Interviewer: One lysine stands out at this site, lying on a strand among several arginines, with the antibody's aromatic side chains gathered around it. The target is a glycolipid-binding protein from Cryptosporangium, possibly a single domain of it.

The target sequence is: MLELSWNRVGFGAELAVVNADRGLRAIGWTLGAAPEPYSCRYTLATDDRWATTSLEILTEGAGWSRSLRLTRQTGRDPWKVRASETGTLAGPPAGAEYPETFADALDVDIEFSPLTNTLPIRRLDLLKQPVGSEFELNVVFVELPSLAVIANSQRYAAAGDGQVGFRSGDYRVQIAVDPDGYVVDYPGLATRADR

The starting antibody Fv is: VH: QVQLQQPGAELVMPGASVKLSCKASGYDFTGYDMHWVKQRPGEGLEWIGEIWLPLGIINDNQKFKGKATLTVDKSSSTAYMQLSSLTSEDSAVYYCARGPPPDNPEIPMEYWGQGTSVTVSS VL: DIQMTQSPSSLSASLGGKVTITCKASQDIYKYLAWYQHKPGKGPRLLIHYASTLQPGIPSRFSGSGSGRDYSFSISNLEPVDIATYYCLQNWGFPTFGAGTKLELK

This is the structural model for those sequences.
Amino acid sequence: MLELSWNRVGFGAELAVVNADRGLRAIGWTLGAAPEPYSCRYTLATDDRWATTSLEILTEGAGWSRSLRLTRQTGRDPWKVRASETGTLAGPPAGAEYPETFADALDVDIEFSPLTNTLPIRRLDLLKQPVGSEFELNVVFVELPSLAVIANSQRYAAAGDGQVGFRSGDYRVQIAVDPDGYVVDYPGLATRADR
Amino acid sequence: QVQLQQPGAELVMPGASVKLSCKASGYDFTGYDMHWVKQRPGEGLEWIGEIWLPLGIINDNQKFKGKATLTVDKSSSTAYMQLSSLTSEDSAVYYCARGPPPDNPEIPMEYWGQGTSVTVSS
Amino acid sequence: DIQMTQSPSSLSASLGGKVTITCKASQDIYKYLAWYQHKPGKGPRLLIHYASTLQPGIPSRFSGSGSGRDYSFSISNLEPVDIATYYCLQNWGFPTFGAGTKLELK
Repeated sequence: MLELSWNRVGFGAELAVVNADRGLRAIGWTLGAAPEPYSCRYTLATDDRWATTSLEILTEGAGWSRSLRLTRQTGRDPWKVRASETGTLAGPPAGAEYPETFADALDVDIEFSPLTNTLPIRRLDLLKQPVGSEFELNVVFVELPSLAVIANSQRYAAAGDGQVGFRSGDYRVQIAVDPDGYVVDYPGLATRADR
Repeated sequence: QVQLQQPGAELVMPGASVKLSCKASGYDFTGYDMHWVKQRPGEGLEWIGEIWLPLGIINDNQKFKGKATLTVDKSSSTAYMQLSSLTSEDSAVYYCARGPPPDNPEIPMEYWGQGTSVTVSS
Repeated sequence: DIQMTQSPSSLSASLGGKVTITCKASQDIYKYLAWYQHKPGKGPRLLIHYASTLQPGIPSRFSGSGSGRDYSFSISNLEPVDIATYYCLQNWGFPTFGAGTKLELK
């Protein structure tokens, strides 16, 4: 069992307990303040090759809660999406209006969560790819705290020296990772907390 | 072997509440969802709701909001459903059932209890 | 909610015969369709999941097929033990059952 934690730029944190013996099994907790204070708890699982098989996630704030379950059966499309809401939170509803748009995705990306950046890094074996290699992927993007789910086109690049290039639209960043692909420093987002 | 044990019968008065139990054995209780299903005499099966484990997230059929309350006791591997404000329409058999494996969502409720027959008397 | 329309509500058939039951979903359920057998005094028994996959120990005279919104279930070589009520269930969304089909022997 590995314990990972990050401090977010501005306000927030994430703590994850991870078993990476055969793919990933993780349970995590996050806190955030925008658009209003919330807590988030999740469980995340992949197959032996780091393709995501399930995400279960709960967000809660004052007078509201939302839940989401995403599941992917290997060789089955599209992703199965279940969501529910109690109370009122402004913004988009939980769940996915067009799940077919991410039918080919193999990774989830939880907004503000550096843990989920490791999913494509490990699945693509990116740290062993030649420097300059780039991979364009579609991910299942999960917004916090709304739990709205949308397709997102992302690019990951092998950059050497414990770095991974990341791009989404016009957004670009170099992410520092450890030898196992876990995020150490994500400029503008989060920094790993040491024990 | 997987087993879900339910009491056989409950006789209750109108307006009262009853708490039905479902004791699980033979598997990792916190690794699977637990579902509840209603069947009135001479009628079909009706899904009431579920608890997603391990997080304890509850999802109810909207029809049963305010009627059914789902809980678990992880230390005793027991799921509960409380039915409130009982009427004759609540007289039914109530089943618990284990949900899909986390890594295989295609297999639905595979293992079932024998059901508890609830009778709401005059 | 995803509605399941099951037909017929009842069947009467002879020993050794064949019956077919259908379920229609209100939307595409991507083969997330199961068939249950239910006898009085017992919990329902899962026969088929993912439209056509037989559960371990279920005889091959039970079969299922379909895709999209339209699914069917058949029993061939009917035996007295097959007297039961049969239900479809979708588990693409939050589960919903068909109304059931009561099977009787002539």

Numbering runs sequentially along each chain, with no antibody scheme. How is that lysine held?

Designer: These structures are models, and every effect on binding is a prediction drawn from them, with nothing measured. The lysine is target K80. Light-chain Y32 and W92 rest against it, and the backbone of light-chain N91 hydrogen-bonds to it. Nearby, heavy-chain D33, E50 and E106 form salt bridges with target R69, R82 and R76, respectively.

Interviewer: What does light-chain G93Y do in CDR-L3?

Designer: It gives a better predicted binder and becomes the baseline. Glycine, having no side chain, only grazes target R82. Tyrosine lies against that arginine and hydrogen-bonds to the backbone of target A83. The position apparently has room for a side chain, though this variant alone cannot say which feature of tyrosine matters.

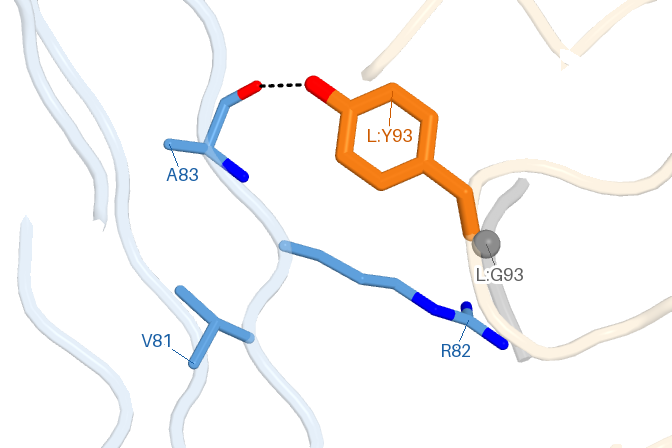
Light-chain G93Y beside target V81, R82 and A83, with the old side chain in gray, the new one in orange and target residues in blue. Only one of the repeated predictions is pictured each time, with dashes for its possible hydrogen bonds; some don't hold up in repeat predictions, and the text doesn't count them.

Interviewer: And next door, light-chain W92Y?

Designer: Predicted binding is weaker, so tryptophan stays. Both rings contact target K80, and tyrosine adds a hydrogen bond to the backbone of target W79. My inference is that the broader tryptophan ring covers the lysine's hydrocarbon stem better, and the extra bond does not make up the difference.

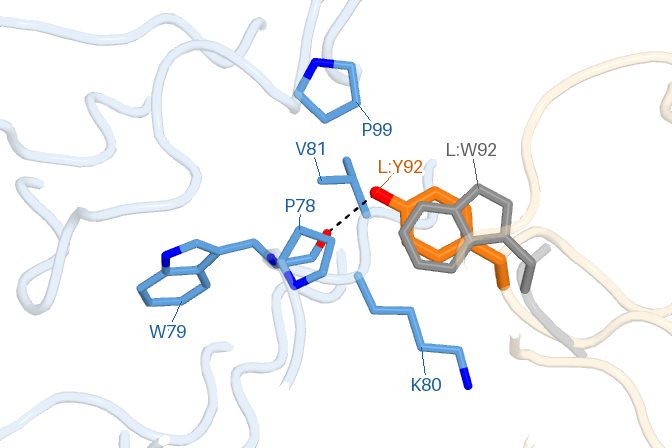
Light-chain W92Y with target P78, W79, K80, V81 and P99.

Interviewer: How about heavy-chain L55R, in CDR-H2?

Designer: That variant is a far poorer predicted binder, and it is dropped. Leucine nestles against target Y42, T43 and E56 while its backbone hydrogen-bonds to target R41. Arginine gives up that arrangement. It touches R41 and hydrogen-bonds to T43, but it also brings its positive charge close to that of R41. Heavy-chain I57 loses contact with target L58 too. Repulsion and disturbed packing probably both contribute.

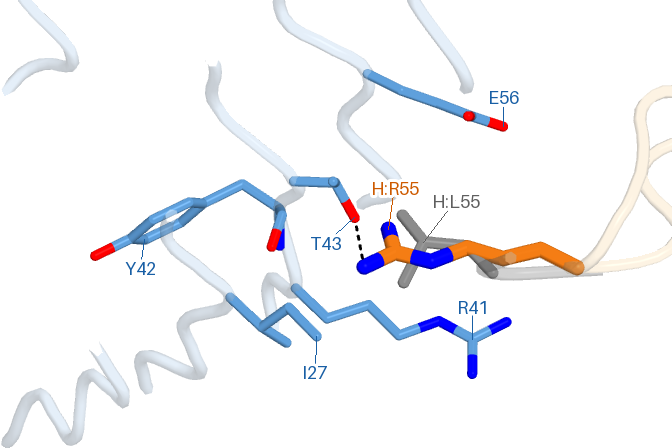
Heavy-chain L55R with target I27, R41, Y42, T43 and E56.

Interviewer: What happens with heavy-chain P105D, in CDR-H3?

Designer: The calculation favors it, and it joins light-chain Y93 in the baseline. Proline sits against target T71, with a backbone hydrogen bond to target K80. Aspartate keeps both and adds a hydrogen bond to T71, plus packing and a salt bridge with K80. A short acidic side chain seems well matched to a hydroxyl and a positive charge lying close together. The gain comes even though light-chain N91 loses a backbone hydrogen bond to target R82.

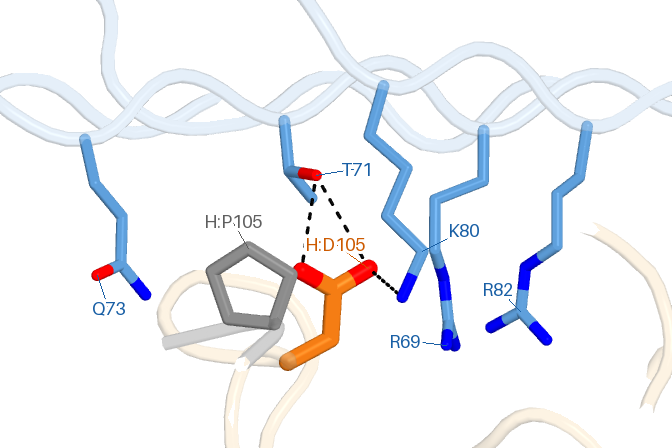
Heavy-chain P105D with target R69, T71, Q73, K80 and R82.

Interviewer: Where does light-chain Y93N leave things?

Designer: Predicted binding is about the same, and the baseline keeps tyrosine. Asparagine only brushes target V81 and R82, giving up the packing on R82 and the bond to A83. Elsewhere, the backbone of heavy-chain D103 gains a hydrogen bond to target Q73. So tyrosine's particular contacts look dispensable. Replacing a flexible glycine may be what counts, but the contacts do not establish that.

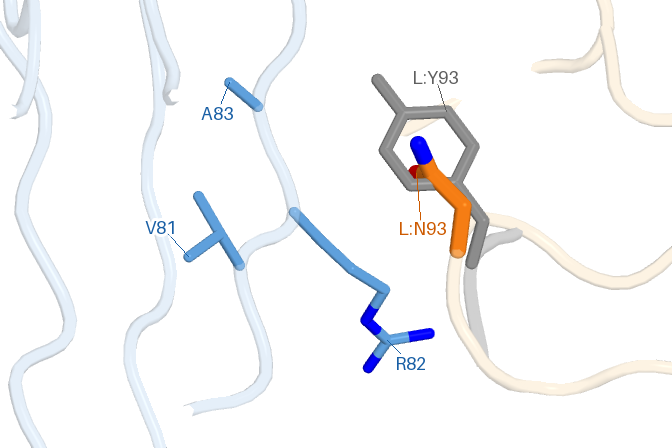
Light-chain Y93N with target V81, R82 and A83.

Interviewer: What about heavy-chain L55N?

Designer: It is expected to hurt, so leucine remains. Asparagine hydrogen-bonds to target E56 and, through its backbone, to target R41, but it lacks leucine's packing across R41, Y42, T43 and E56. Its neighbors loosen as well: heavy-chain W52 comes off target R82, and heavy-chain I57 off target E56 and S67. With both a charged and a neutral polar replacement disfavored, I infer that this spot suits a nonpolar side chain.

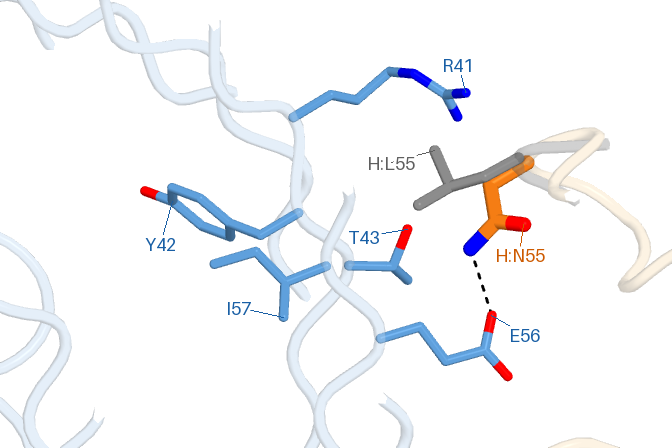
Heavy-chain L55N with target R41, Y42, T43, E56 and I57.

Interviewer: And the adjacent position, with heavy-chain P54R?

Designer: This mutation is predicted to be advantageous and is carried forward. Proline and arginine both make only glancing contact with target T43 and E56, and the one addition is that heavy-chain L55 now reaches the target's I57. The contacts do not really explain the gain. Removing proline may let the loop settle, or the positive charge may suit nearby E56, but both ideas are conjecture.

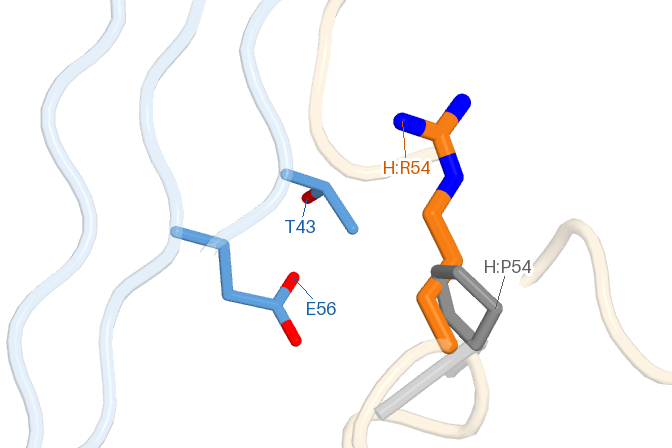
Heavy-chain P54R with target T43 and E56.

Interviewer: How does arginine fare in the light-chain mutation Y93R?

Designer: It is predicted to be tolerated, with no clear gain, so tyrosine is retained. Arginine trades the contacts with target R82 and A83 for hydrogen bonds to the backbone of target V81 and A96. Heavy-chain N59 also picks up a hydrogen bond to target S67. Backbone carbonyls are natural partners for arginine, and the exchange seems roughly even.

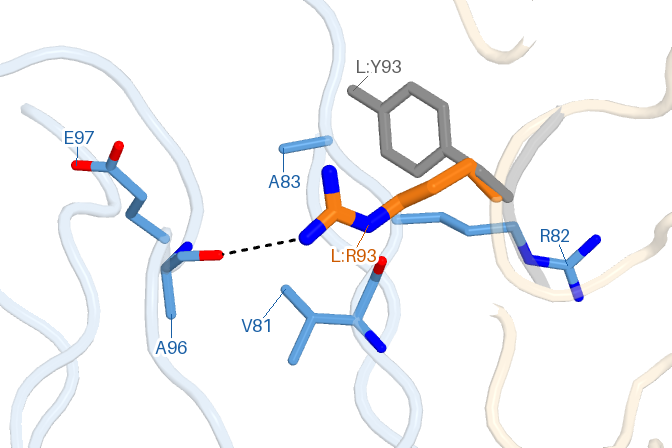
Light-chain Y93R with target V81, R82, A83, A96 and E97.

Interviewer: What comes of heavy-chain D103Q, in CDR-H3?

Designer: The calculation is largely indifferent, and the baseline stands. Aspartate skims target T53, S54 and Q73. With glutamine there is a hydrogen bond to Q73, but it comes from the antibody's backbone and does not require that side chain. The negative charge appears to contribute little at this edge of the interface.

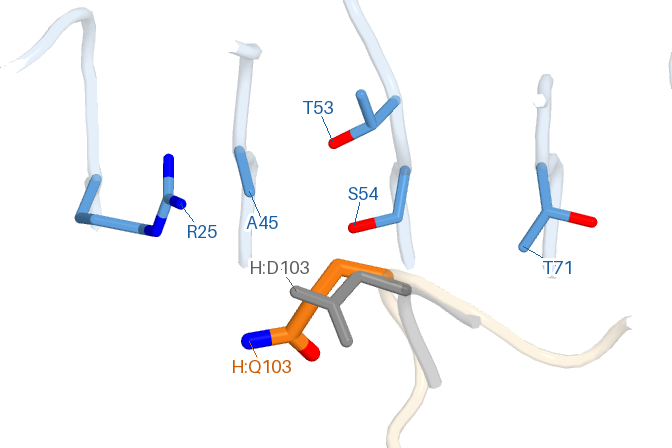
Heavy-chain D103Q with target R25, A45, T53, S54 and T71.

Interviewer: And light-chain N91T, facing the lysine?

Designer: Predicted binding hardly moves, so asparagine stays. Either residue hydrogen-bonds to target K80 through its backbone, which probably explains why the side chain can change. Heavy-chain D105 loses its own backbone bond to K80, without evident cost.

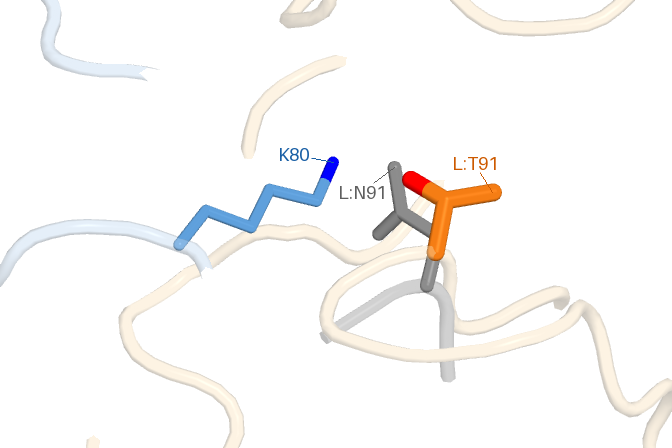
Light-chain N91T with target K80.

Interviewer: What about an acid there, light-chain N91E?

Designer: It is expected neither to help nor to hurt, and it is not adopted. Glutamate preserves the backbone bond to target K80 and adds both a backbone bond and a salt bridge to target R82. Perhaps the cost of pulling a charge out of water offsets the pairing. Even on this basic surface, a new salt bridge does not guarantee a predicted gain.

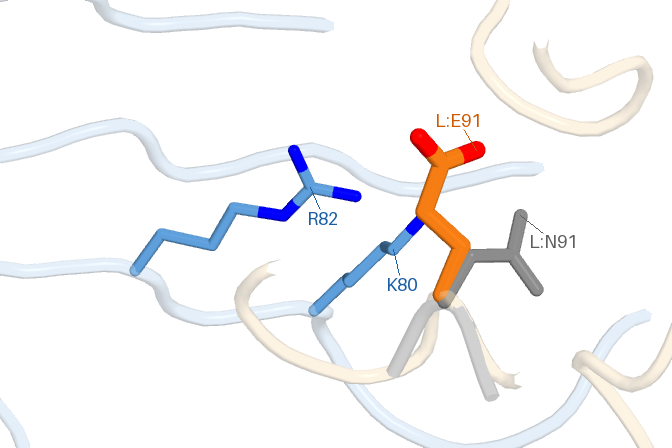
Light-chain N91E with target K80 and R82.

Interviewer: How does light-chain Y93W compare?

Designer: It is about level with the baseline as a predicted binder, and tyrosine holds its place. Tryptophan lies against target R82 and A83 but lacks the hydrogen bond to the A83 backbone, while heavy-chain E106 gains packing on target R76. Asparagine, arginine and tryptophan each roughly match tyrosine, so the position appears open to very different side chains.

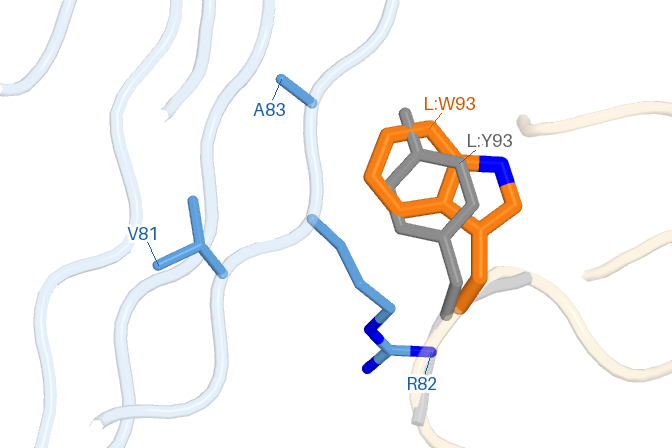
Light-chain Y93W with target V81, R82 and A83.

Interviewer: What is the effect of heavy-chain I57V, in CDR-H2?

Designer: The mutation is predicted to be neutral, and isoleucine is kept. Valine, one carbon smaller, still meets target L58 and S67 but no longer reaches target E56. That glutamate now forms a salt bridge with heavy-chain R54, while also lying near the like charge of heavy-chain D33. These shifts may cancel, and either branched nonpolar residue seems adequate against L58.

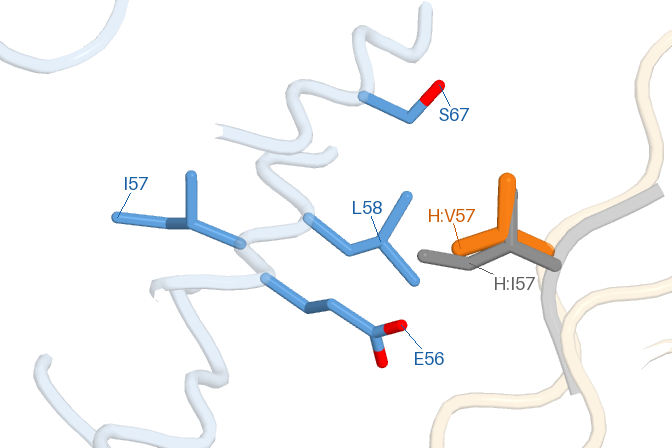
Heavy-chain I57V with target E56, I57, L58 and S67.

Interviewer: And heavy-chain D103M?

Designer: Predicted binding is essentially unchanged, so the baseline keeps aspartate. Methionine settles against target T53, which aspartate only grazes. Heavy-chain E106 gains contact with target Q73, and heavy-chain D33 comes near the like-charged target E56. Acidic, amide and nonpolar side chains all perform similarly at heavy-chain position 103, which suggests a peripheral role.

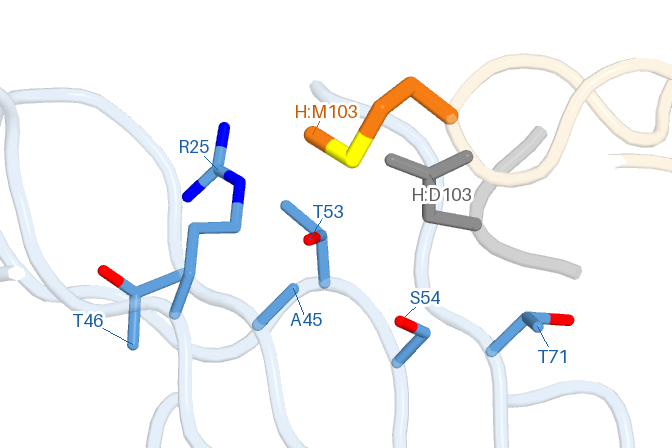
Heavy-chain D103M with target R25, A45, T46, T53, S54 and T71.

Interviewer: Which design comes out best overall?

Designer: The one with heavy-chain P54R/P105D and light-chain G93Y. It is a far better predicted binder than the starting antibody, and its interface is modelled with confidence.

Its sequence is: VH: QVQLQQPGAELVMPGASVKLSCKASGYDFTGYDMHWVKQRPGEGLEWIGEIWLRLGIINDNQKFKGKATLTVDKSSSTAYMQLSSLTSEDSAVYYCARGPPPDNDEIPMEYWGQGTSVTVSS VL: DIQMTQSPSSLSASLGGKVTITCKASQDIYKYLAWYQHKPGKGPRLLIHYASTLQPGIPSRFSGSGSGRDYSFSISNLEPVDIATYYCLQNWYFPTFGAGTKLELK

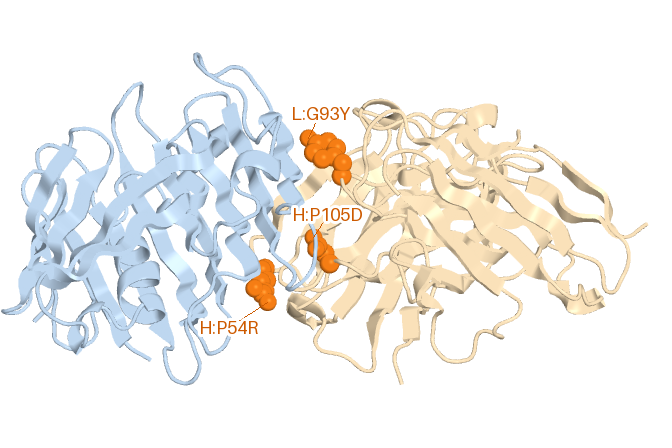
The whole final complex, with the target in pale blue, the antibody in pale orange and the side chains that differ from the start as orange spheres.

Interviewer: So what does this target want from a binder?

Designer: The predictions favor surrounding target K80 with aromatic rings and a well-placed acid: light-chain Y32 and W92 against the lysine, and heavy-chain D105 linking it to target T71. They also favor nonpolar packing from CDR-H2, with heavy-chain L55 on the target strand from R41 to T43 and isoleucine or valine at heavy-chain 57 against target L58. Arginine is preferred to proline at heavy-chain 54, for unclear reasons. Light-chain 93 does better with tyrosine than with glycine but accepts other side chains, and light-chain 91 and heavy-chain 103 are similarly permissive.

Other modelled contacts go untested by mutation. Heavy-chain W52 spans target E56, L68, R69 and R82, heavy-chain D33 and E106 pair with target R69 and R76, and light-chain Y30, Y50 and F94 rest on target P78, R76 and R82.

The calculation disfavors swapping light-chain W92 for the smaller tyrosine and making heavy-chain 55 polar, above all with a positive charge beside target R41. At both positions, a new hydrogen bond fails to compensate for losing the original side chain.